# Designing a nanobody against a transposase HTH domain

The target is a Transposase IS30-like HTH domain-containing protein: MDGYSYLTFNQRRKIEKLYGAGVRVADIAADTGRSVAAIYEELKRGYTGELDGNKRPKYSADVAQTTAQENIRRRGRRAAVR

The starting nanobody, numbered sequentially along its chain: QVQLVESGGGLAQAGGSLRLSCAASGRTSDIDMTAWFRQPPGKEREFVAAGFWDDGSTYYADSVKGRFTISRDNAKNTVYLQMNSLKPEDTAVYYCAASDKNRRGGGNPFHYWGQGTQVTVSS

Structure prediction before any mutation:
């Protein structure tokens, strides 16, 4: 996998607010320049295990950032092993 | 610490226009996003439009896209919803909501809510 950039924390914070507001995932994808599928994978990375006040899966930018950082460390460890 | 007051609701004919206002007072410098929601009779509250004021981006529900426009007058701490080409389906209580940039955590980003203004569109 090459040629893509990771979401910044500021981008994750914006996703958190837009998703929590009820903005469509397709519009979030367009806003971030990513595919709808990529946004759904991001929502999974940030799923808190809780529902929000509207009974929808709760996305947290903090959780997503932590998950993404752990995935990068795992890839780095695997890359170092031949 | 933020108060929101909606105004501009009322009766309109199908095809007509209304402009809603949401006047903010208090610690308004902390607001980074404002949204409009509506609750049609007998239905759950639904998202209508939002403005993310850090970069000026705006977002709309499919049902209102191209007909409604959200905007902000920073000098008056007021957010507007211009509603054109109104339909009977737009009949609802409209609520203004605001997000505080200093609060963190997932879930519902709206910390301040107005009391709502009634919009009725007759055919």

All structures and binding effects here are computed, not measured, and may be mistaken.

## Contacts across the three CDRs

What happens with methionine in place of the nanobody's Ser57, threonine in place of Ser99, tyrosine in place of Arg103 and arginine in place of Phe110? On the target, Ser57 hydrogen-bonds to Lys14 and Ser99 to Lys17, while Arg103 grazes Arg13 and Phe110 rests on Ala21. The variant scores far below the starting design. It cannot be placed reliably on the target, and no single mutation can be blamed.

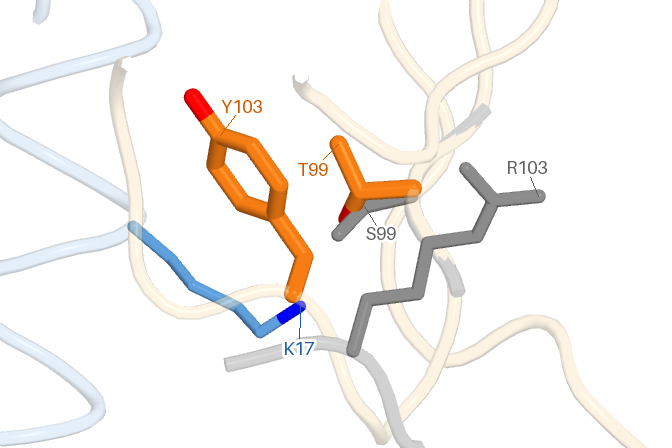
Tyrosine in place of Arg103 and threonine in place of Ser99 near target Lys17, overlaid on the earlier pose, with old side chains gray, new ones orange and target residues blue. Dashes in these pictures mark polar contacts in a single prediction; the text goes by what most predictions agree on, which may be fewer bonds.

How does the nanobody fare with phenylalanine in place of Asp55 and tyrosine in place of Phe110? Asp55, in CDR2, forms a salt bridge with target Lys14, and Phe110, in CDR3, covers target Ala21. The pair is predicted to diminish binding sharply, leaving no dependable pose. Phenylalanine cannot supply the salt bridge, though the added hydroxyl at 110 could also be responsible.

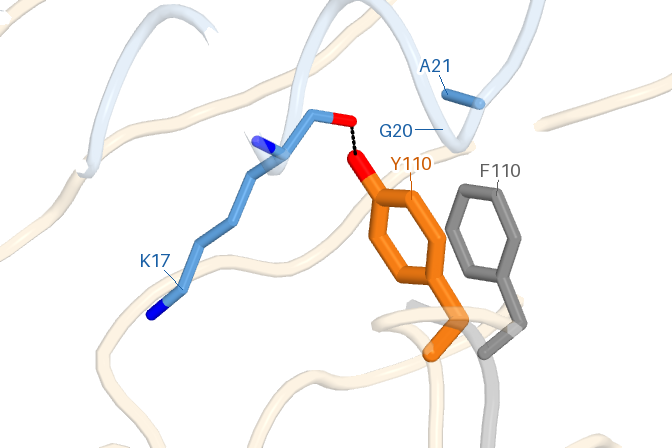
Tyrosine in place of Phe110, with target Lys17, Gly20 and Ala21.

What about glutamine in place of Met33, arginine in place of Tyr59, tyrosine in place of Gly106 and histidine in place of Phe110? Met33 lies against target Lys17 and Leu18, Gly106 skims target Glu16 and loop residues 58 to 60, and Phe110 meets target Ala21. The nanobody's Tyr59 hydrogen-bonds to target Lys14 and Asp31, and leans on Leu18, Val23 and Asp31. This set scores far lower, with its placement uncertain. Making several hydrophobic contacts more polar is a plausible cause.

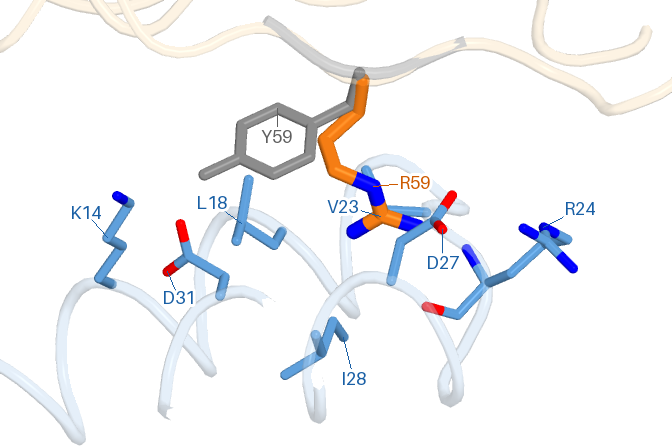
Arginine in place of Tyr59, overlaid on the earlier pose, with target Lys14, Leu18, Val23 and Asp31.

## The aromatic positions of CDR2

What does glycine in place of Tyr59 do alone? The tyrosine's ring covers target Leu18 and Val23, and it hydrogen-bonds to Lys14 and Asp31. Predicted binding diminishes steeply, and no clear pose emerges. Glycine gives up both ring and hydroxyl, probably leaving the hydrophobic patch uncovered.

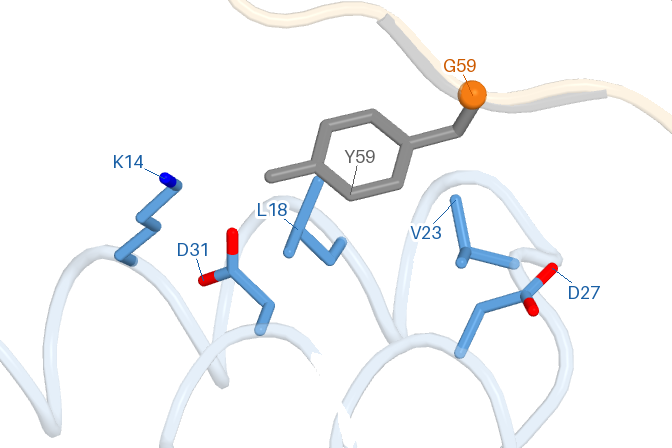
Glycine in place of Tyr59, overlaid on the earlier pose, with target Lys14, Leu18, Val23 and Asp31.

How does methionine in place of Phe52 compare? The phenylalanine lies against target Lys14. The variant scores level with the starting design, which remains the running best. Methionine keeps the contact, suggesting that a flexible hydrophobic chain suits the lysine's hydrocarbon stem about as well as a ring.

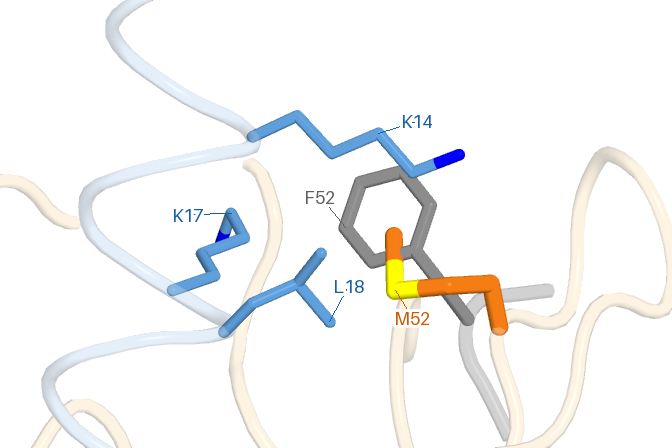
Methionine in place of Phe52, with target Lys14, Lys17 and Leu18.

What follows from arginine in place of Tyr59, this time by itself? The tyrosine spans target Lys14, Leu18, Val23 and Asp31. This round scores far below the running best and yields no trustworthy pose. Although arginine could in principle pair with Asp31, it likely covers Leu18 and Val23 poorly and brings positive charge near Lys14.

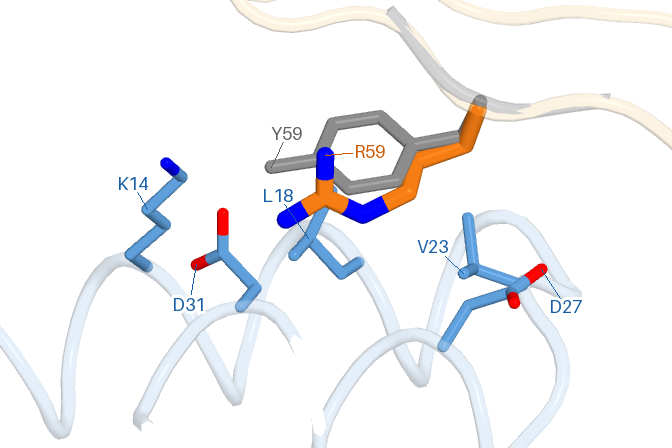
Arginine in place of Tyr59, overlaid on the earlier pose, with target Lys14, Leu18, Val23, Asp27 and Asp31.

## The CDR3 loop

What is the effect of proline in place of Arg104? The arginine sits close to target Arg13, positive charge beside positive charge. The score is essentially unchanged, and the mutation is not kept. Proline removes the like-charge pairing but only brushes Arg13, so relieving that repulsion seems insufficient by itself.

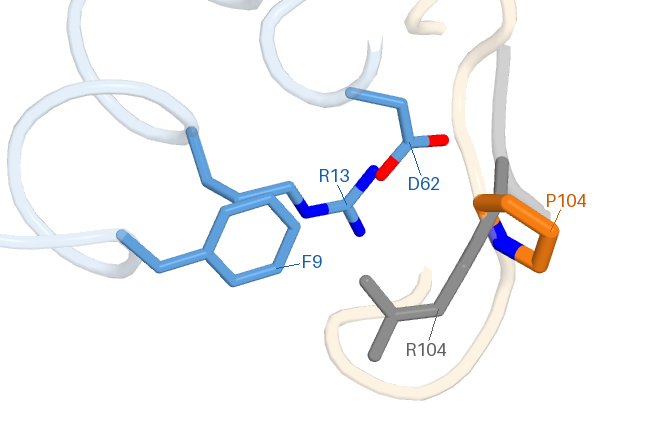
Proline in place of Arg104, with target Phe9, Arg13 and Asp62.

What comes of glutamine in place of Ser99? The serine hydrogen-bonds to target Lys17. The mutation is predicted to diminish binding greatly, and the complex has no reliable arrangement. Glutamine can also form hydrogen bonds, so its extra length is the likelier problem.

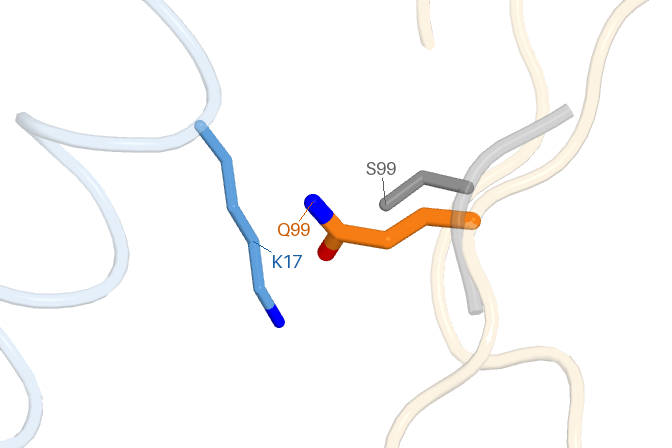
Glutamine in place of Ser99, with target Lys17.

How does proline in place of Gly106 fare? The glycine makes only glancing contact with target Glu16, Lys58, Tyr59 and Ser60. This mutation is predicted to boost binding, and the variant becomes the running best. Proline nestles against target Thr48, Lys58 and Ser60. Neighboring Gly105 gains a backbone hydrogen bond to target Glu16, while Lys101 loses one to target Arg13. The ring probably helps both by adding contact surface and by stiffening a glycine-rich loop.

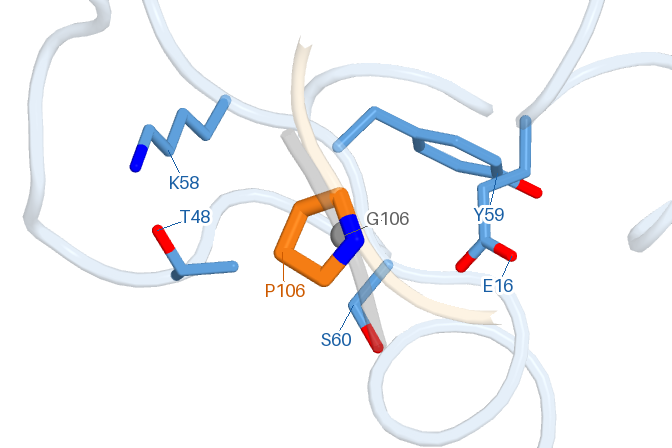
Proline in place of Gly106, with target Glu16, Thr48, Lys58, Tyr59 and Ser60.

What happens with isoleucine in place of Lys101 and glycine in place of Arg103? Both old residues just graze target Lys17. The pair scores below the running best and is dropped. Ile101 makes a backbone hydrogen bond to target Arg13, and Gly103 lightly touches Arg13 and Lys17. These contacts do not explain the decline.

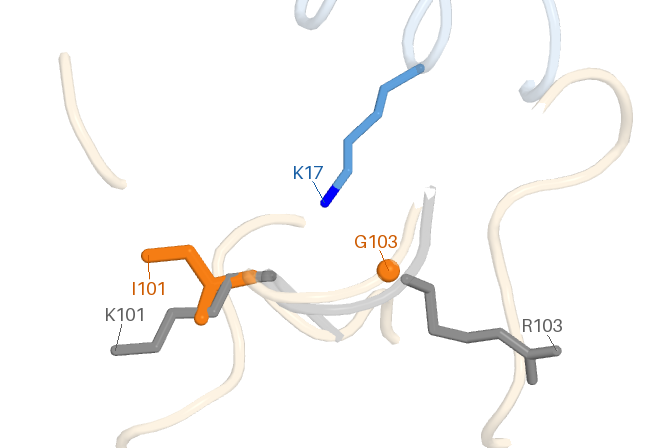
Isoleucine in place of Lys101 and glycine in place of Arg103, with target Lys17.

## Around target Arg13 and Lys14

What do methionine in place of Phe52 and tyrosine in place of Arg104 do together? Phe52 rests on target Lys14, and Arg104 presses against target Arg13 despite their like charges. The variant scores above the running best, and both mutations are carried forward. Met52 still meets Lys14, while Tyr104 lies against Arg13 and Lys17. Arg103 gains a backbone hydrogen bond to Lys17, and Ser57 loses its hydrogen bond to Lys14. Since methionine alone made little difference earlier, the likelier contributor is tyrosine, whose uncharged ring suits basic side chains, though it is never tested alone.

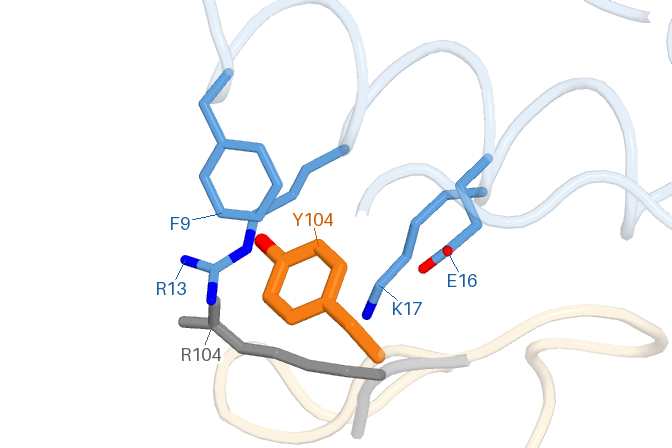
Tyrosine in place of Arg104, with target Phe9, Arg13, Glu16 and Lys17.

How does proline in place of Ser57 turn out? The serine now only skims target Lys14 and Asp31. Predicted binding diminishes, so serine stays. Proline brushes Asp31, but Met52 loses its contact with Lys14, Asp55 its salt bridge to Lys14, and Ser99 its hydrogen bond to target Lys17. Proline's constrained backbone may distort CDR2 and shift residues well beyond itself.

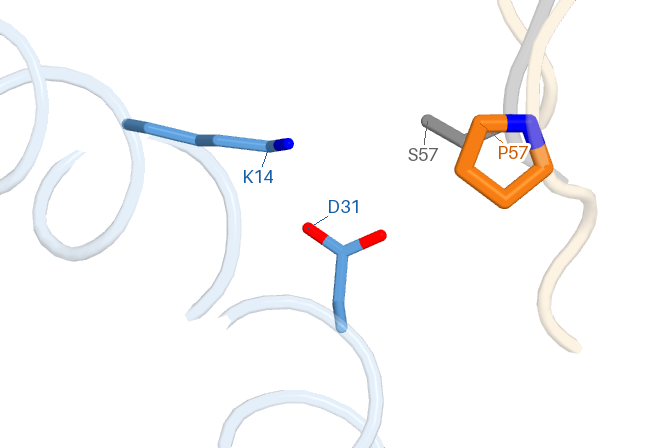
Proline in place of Ser57, with target Lys14 and Asp31.

What results from phenylalanine in place of Tyr59, arginine in place of Lys101, tyrosine in place of Asn102 and serine in place of Asn108? Tyr59 hydrogen-bonds to target Lys14 and Asp31 and covers Leu18 and Val23. Lys101 grazes target Lys17, Asn108 grazes target Gly20, and Asn102 has no consistent partner. The set is predicted to boost binding and becomes the running best.

Phe59 gives up the hydrogen bonds but stays against Leu18, Val23 and Asp31. Met52 now reaches Leu18, and Ser57 bonds to Lys14 again, while the mutated CDR3 positions remain peripheral. No one mutation can take the credit, but the hydroxyl at 59 appears dispensable.

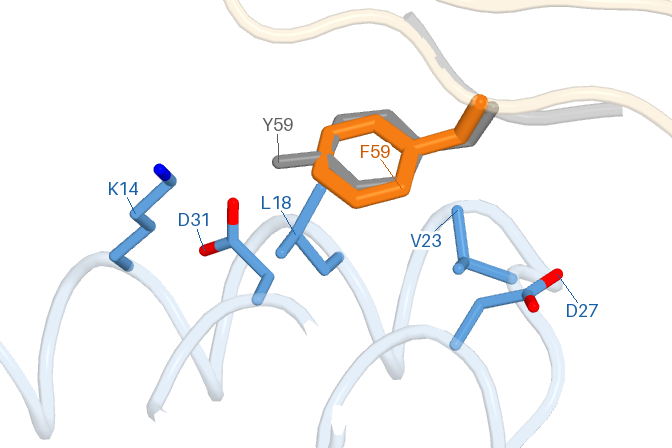
Phenylalanine in place of Tyr59, with target Lys14, Leu18, Val23 and Asp31.

## The target surface from Glu16 to Asp31

What does leucine in place of Pro109 do? This CDR3 proline sits against target Lys17, Gly20 and Ala21. The variant scores far below the running best. Leucine keeps Lys17 and Gly20 but loses Ala21. Tyr104 also parts from Lys17, and Pro106 from target Thr48 and Lys58, which suggests that Pro109 holds the loop in shape for its neighbors.

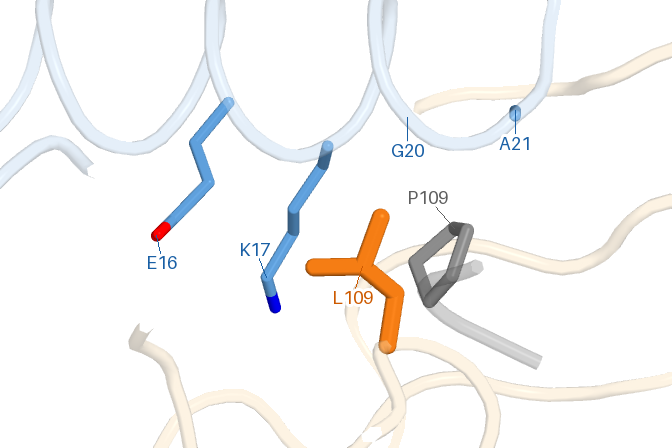
Leucine in place of Pro109, with target Glu16, Lys17, Gly20 and Ala21.

What about glutamate in place of both Asp32 and Asp55, leucine in place of Phe59 and alanine in place of Gly105? The aspartates form salt bridges with target Lys17 and Lys14, respectively. Phe59 covers target Leu18, Val23 and Asp31, and Gly105's backbone bonds to target Glu16. Predicted binding diminishes sharply, with no convincing pose. Each swap is chemically mild, but longer acids, a missing ring or an added methyl could each upset a close fit.

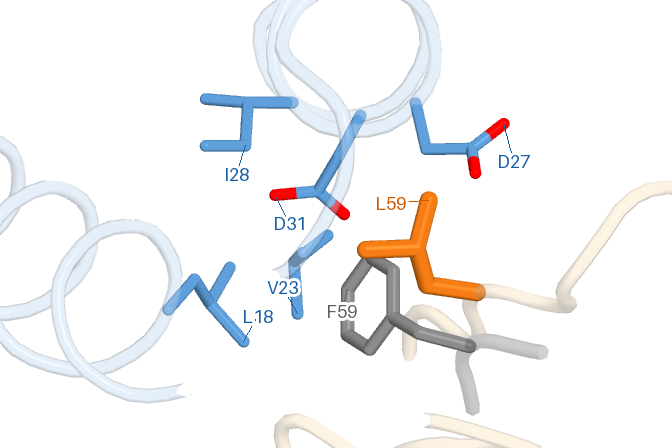
Leucine in place of Phe59, with target Leu18, Val23 and Asp31.

How does the design respond to tyrosine in place of both Phe59 and Phe110? The first ring lies on target Leu18, Val23 and Asp31, the second on Ala21. The pair scores far lower than the running best. Tyr59 hydrogen-bonds to Asp31 and Tyr110 to the backbone of Ala21, yet Tyr104 loses contact with target Lys17. Added hydrogen bonds need not pay for the water they displace. Because earlier running bests carried Tyr59, suspicion falls more on Tyr110.

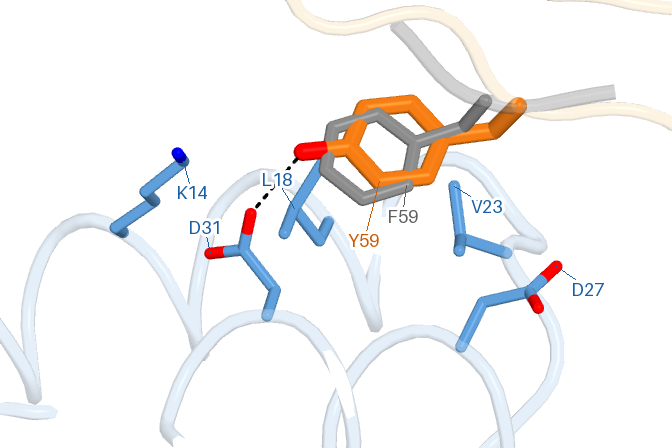
Tyrosine in place of Phe59, with target Leu18, Val23 and Asp31.

What happens with methionine in place of Thr34, aspartate in place of Ser99, arginine in place of Tyr104 and glycine in place of Pro106? Thr34 has no lasting target contact, and Ser99 hydrogen-bonds to target Lys17. Tyr104 rests on target Arg13 and Lys17, and Pro106 on target Thr48, Lys58 and Ser60. The variant scores below the running best.

Asp99 forms a salt bridge with Lys17. Arg104 reaches target Phe9 and pairs with target Asp62, but again sits near Arg13. Gly106 only skims the target loop, and Gly105 loses its bond to target Glu16. Undoing two previously adopted mutations probably outweighs the new contacts.

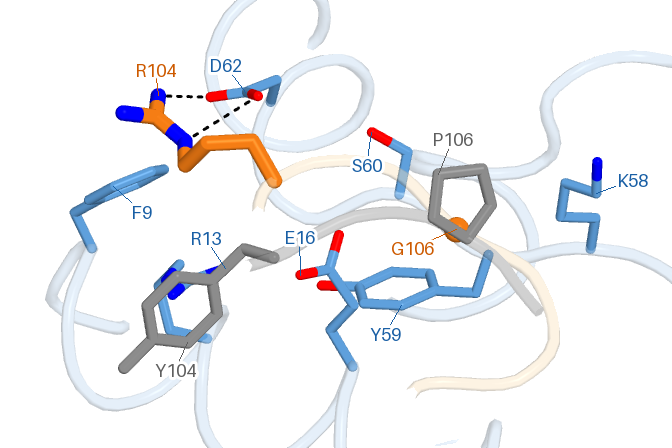
Glycine in place of Pro106 and arginine in place of Tyr104, with target Phe9, Arg13, Lys58, Ser60 and Asp62.

What is the effect of tyrosine in place of both Arg103 and Phe110? Arg103 brushes target Lys17, and Phe110 lies on target Ala21. The pair is predicted to diminish binding greatly and is not kept. Both contacts persist, and Met33 even gains one with Ala21, so the contacts offer no explanation. Every variant altering Phe110 scores far lower, although each also carries other mutations.

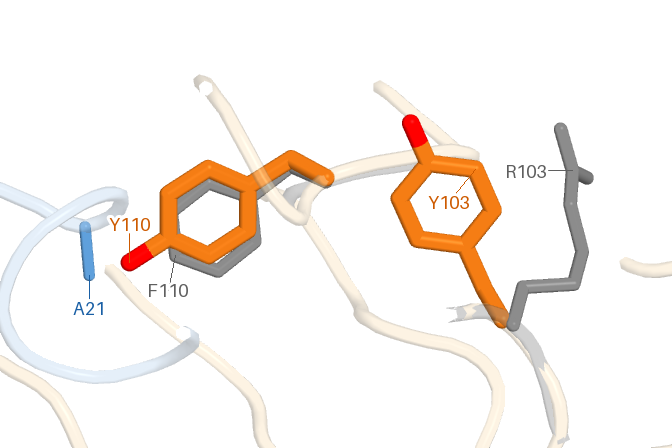
Tyrosine in place of both Phe110 and Arg103, with target Ala21.

## The whole interface

The best design carries the mutations to Met52, Phe59, Arg101, Tyr102, Tyr104, Pro106 and Ser108. It scores far above the start, and its interface is predicted with confidence.

Its sequence is: QVQLVESGGGLAQAGGSLRLSCAASGRTSDIDMTAWFRQPPGKEREFVAAGMWDDGSTFYADSVKGRFTISRDNAKNTVYLQMNSLKPEDTAVYYCAASDRYRYGPGSPFHYWGQGTQVTVSS

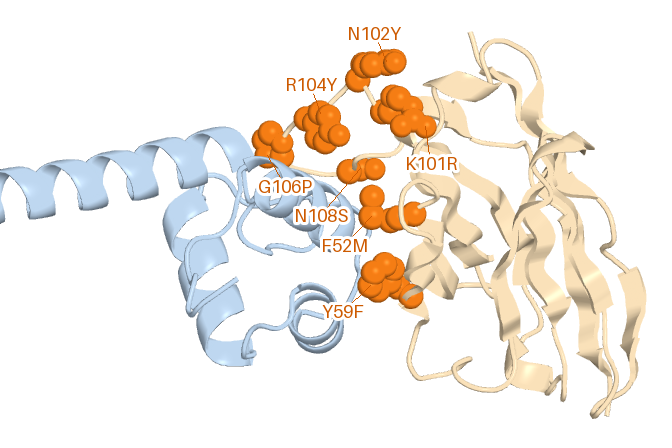
The final complex, with the target pale blue, the nanobody pale orange and side chains that differ from the start as orange spheres.

The predictions favor a binder that surrounds target Lys14 and Lys17 with short polar groups and hydrophobic support. Asp55, Ser57 and Met52 serve Lys14, while Asp32, Ser99, Met33 and the backbone of Asp100 serve Lys17. An uncharged ring at 104 appears to suit target Arg13 and Lys17.

On the hydrophobic patch, they favor an aromatic ring at 59 over target Leu18 and Val23, and probably phenylalanine at 110 over Ala21. In CDR3, they favor proline at 106 against the target's loops and at 109 against its helix. The framework contributes too, though no round tests it: Phe47 meets target Gly22 and Val23, and the nanobody's Asp62 and Lys65 pair with target Arg24 and Asp27.

The predictions argue against glycine or arginine at 59, glutamine at 99, proline at 57 and leucine at 109, and less directly against replacing Phe110. Overall, they favor close packing and well-held loops over extra hydrogen bonds or salt bridges that come at the expense of that fit.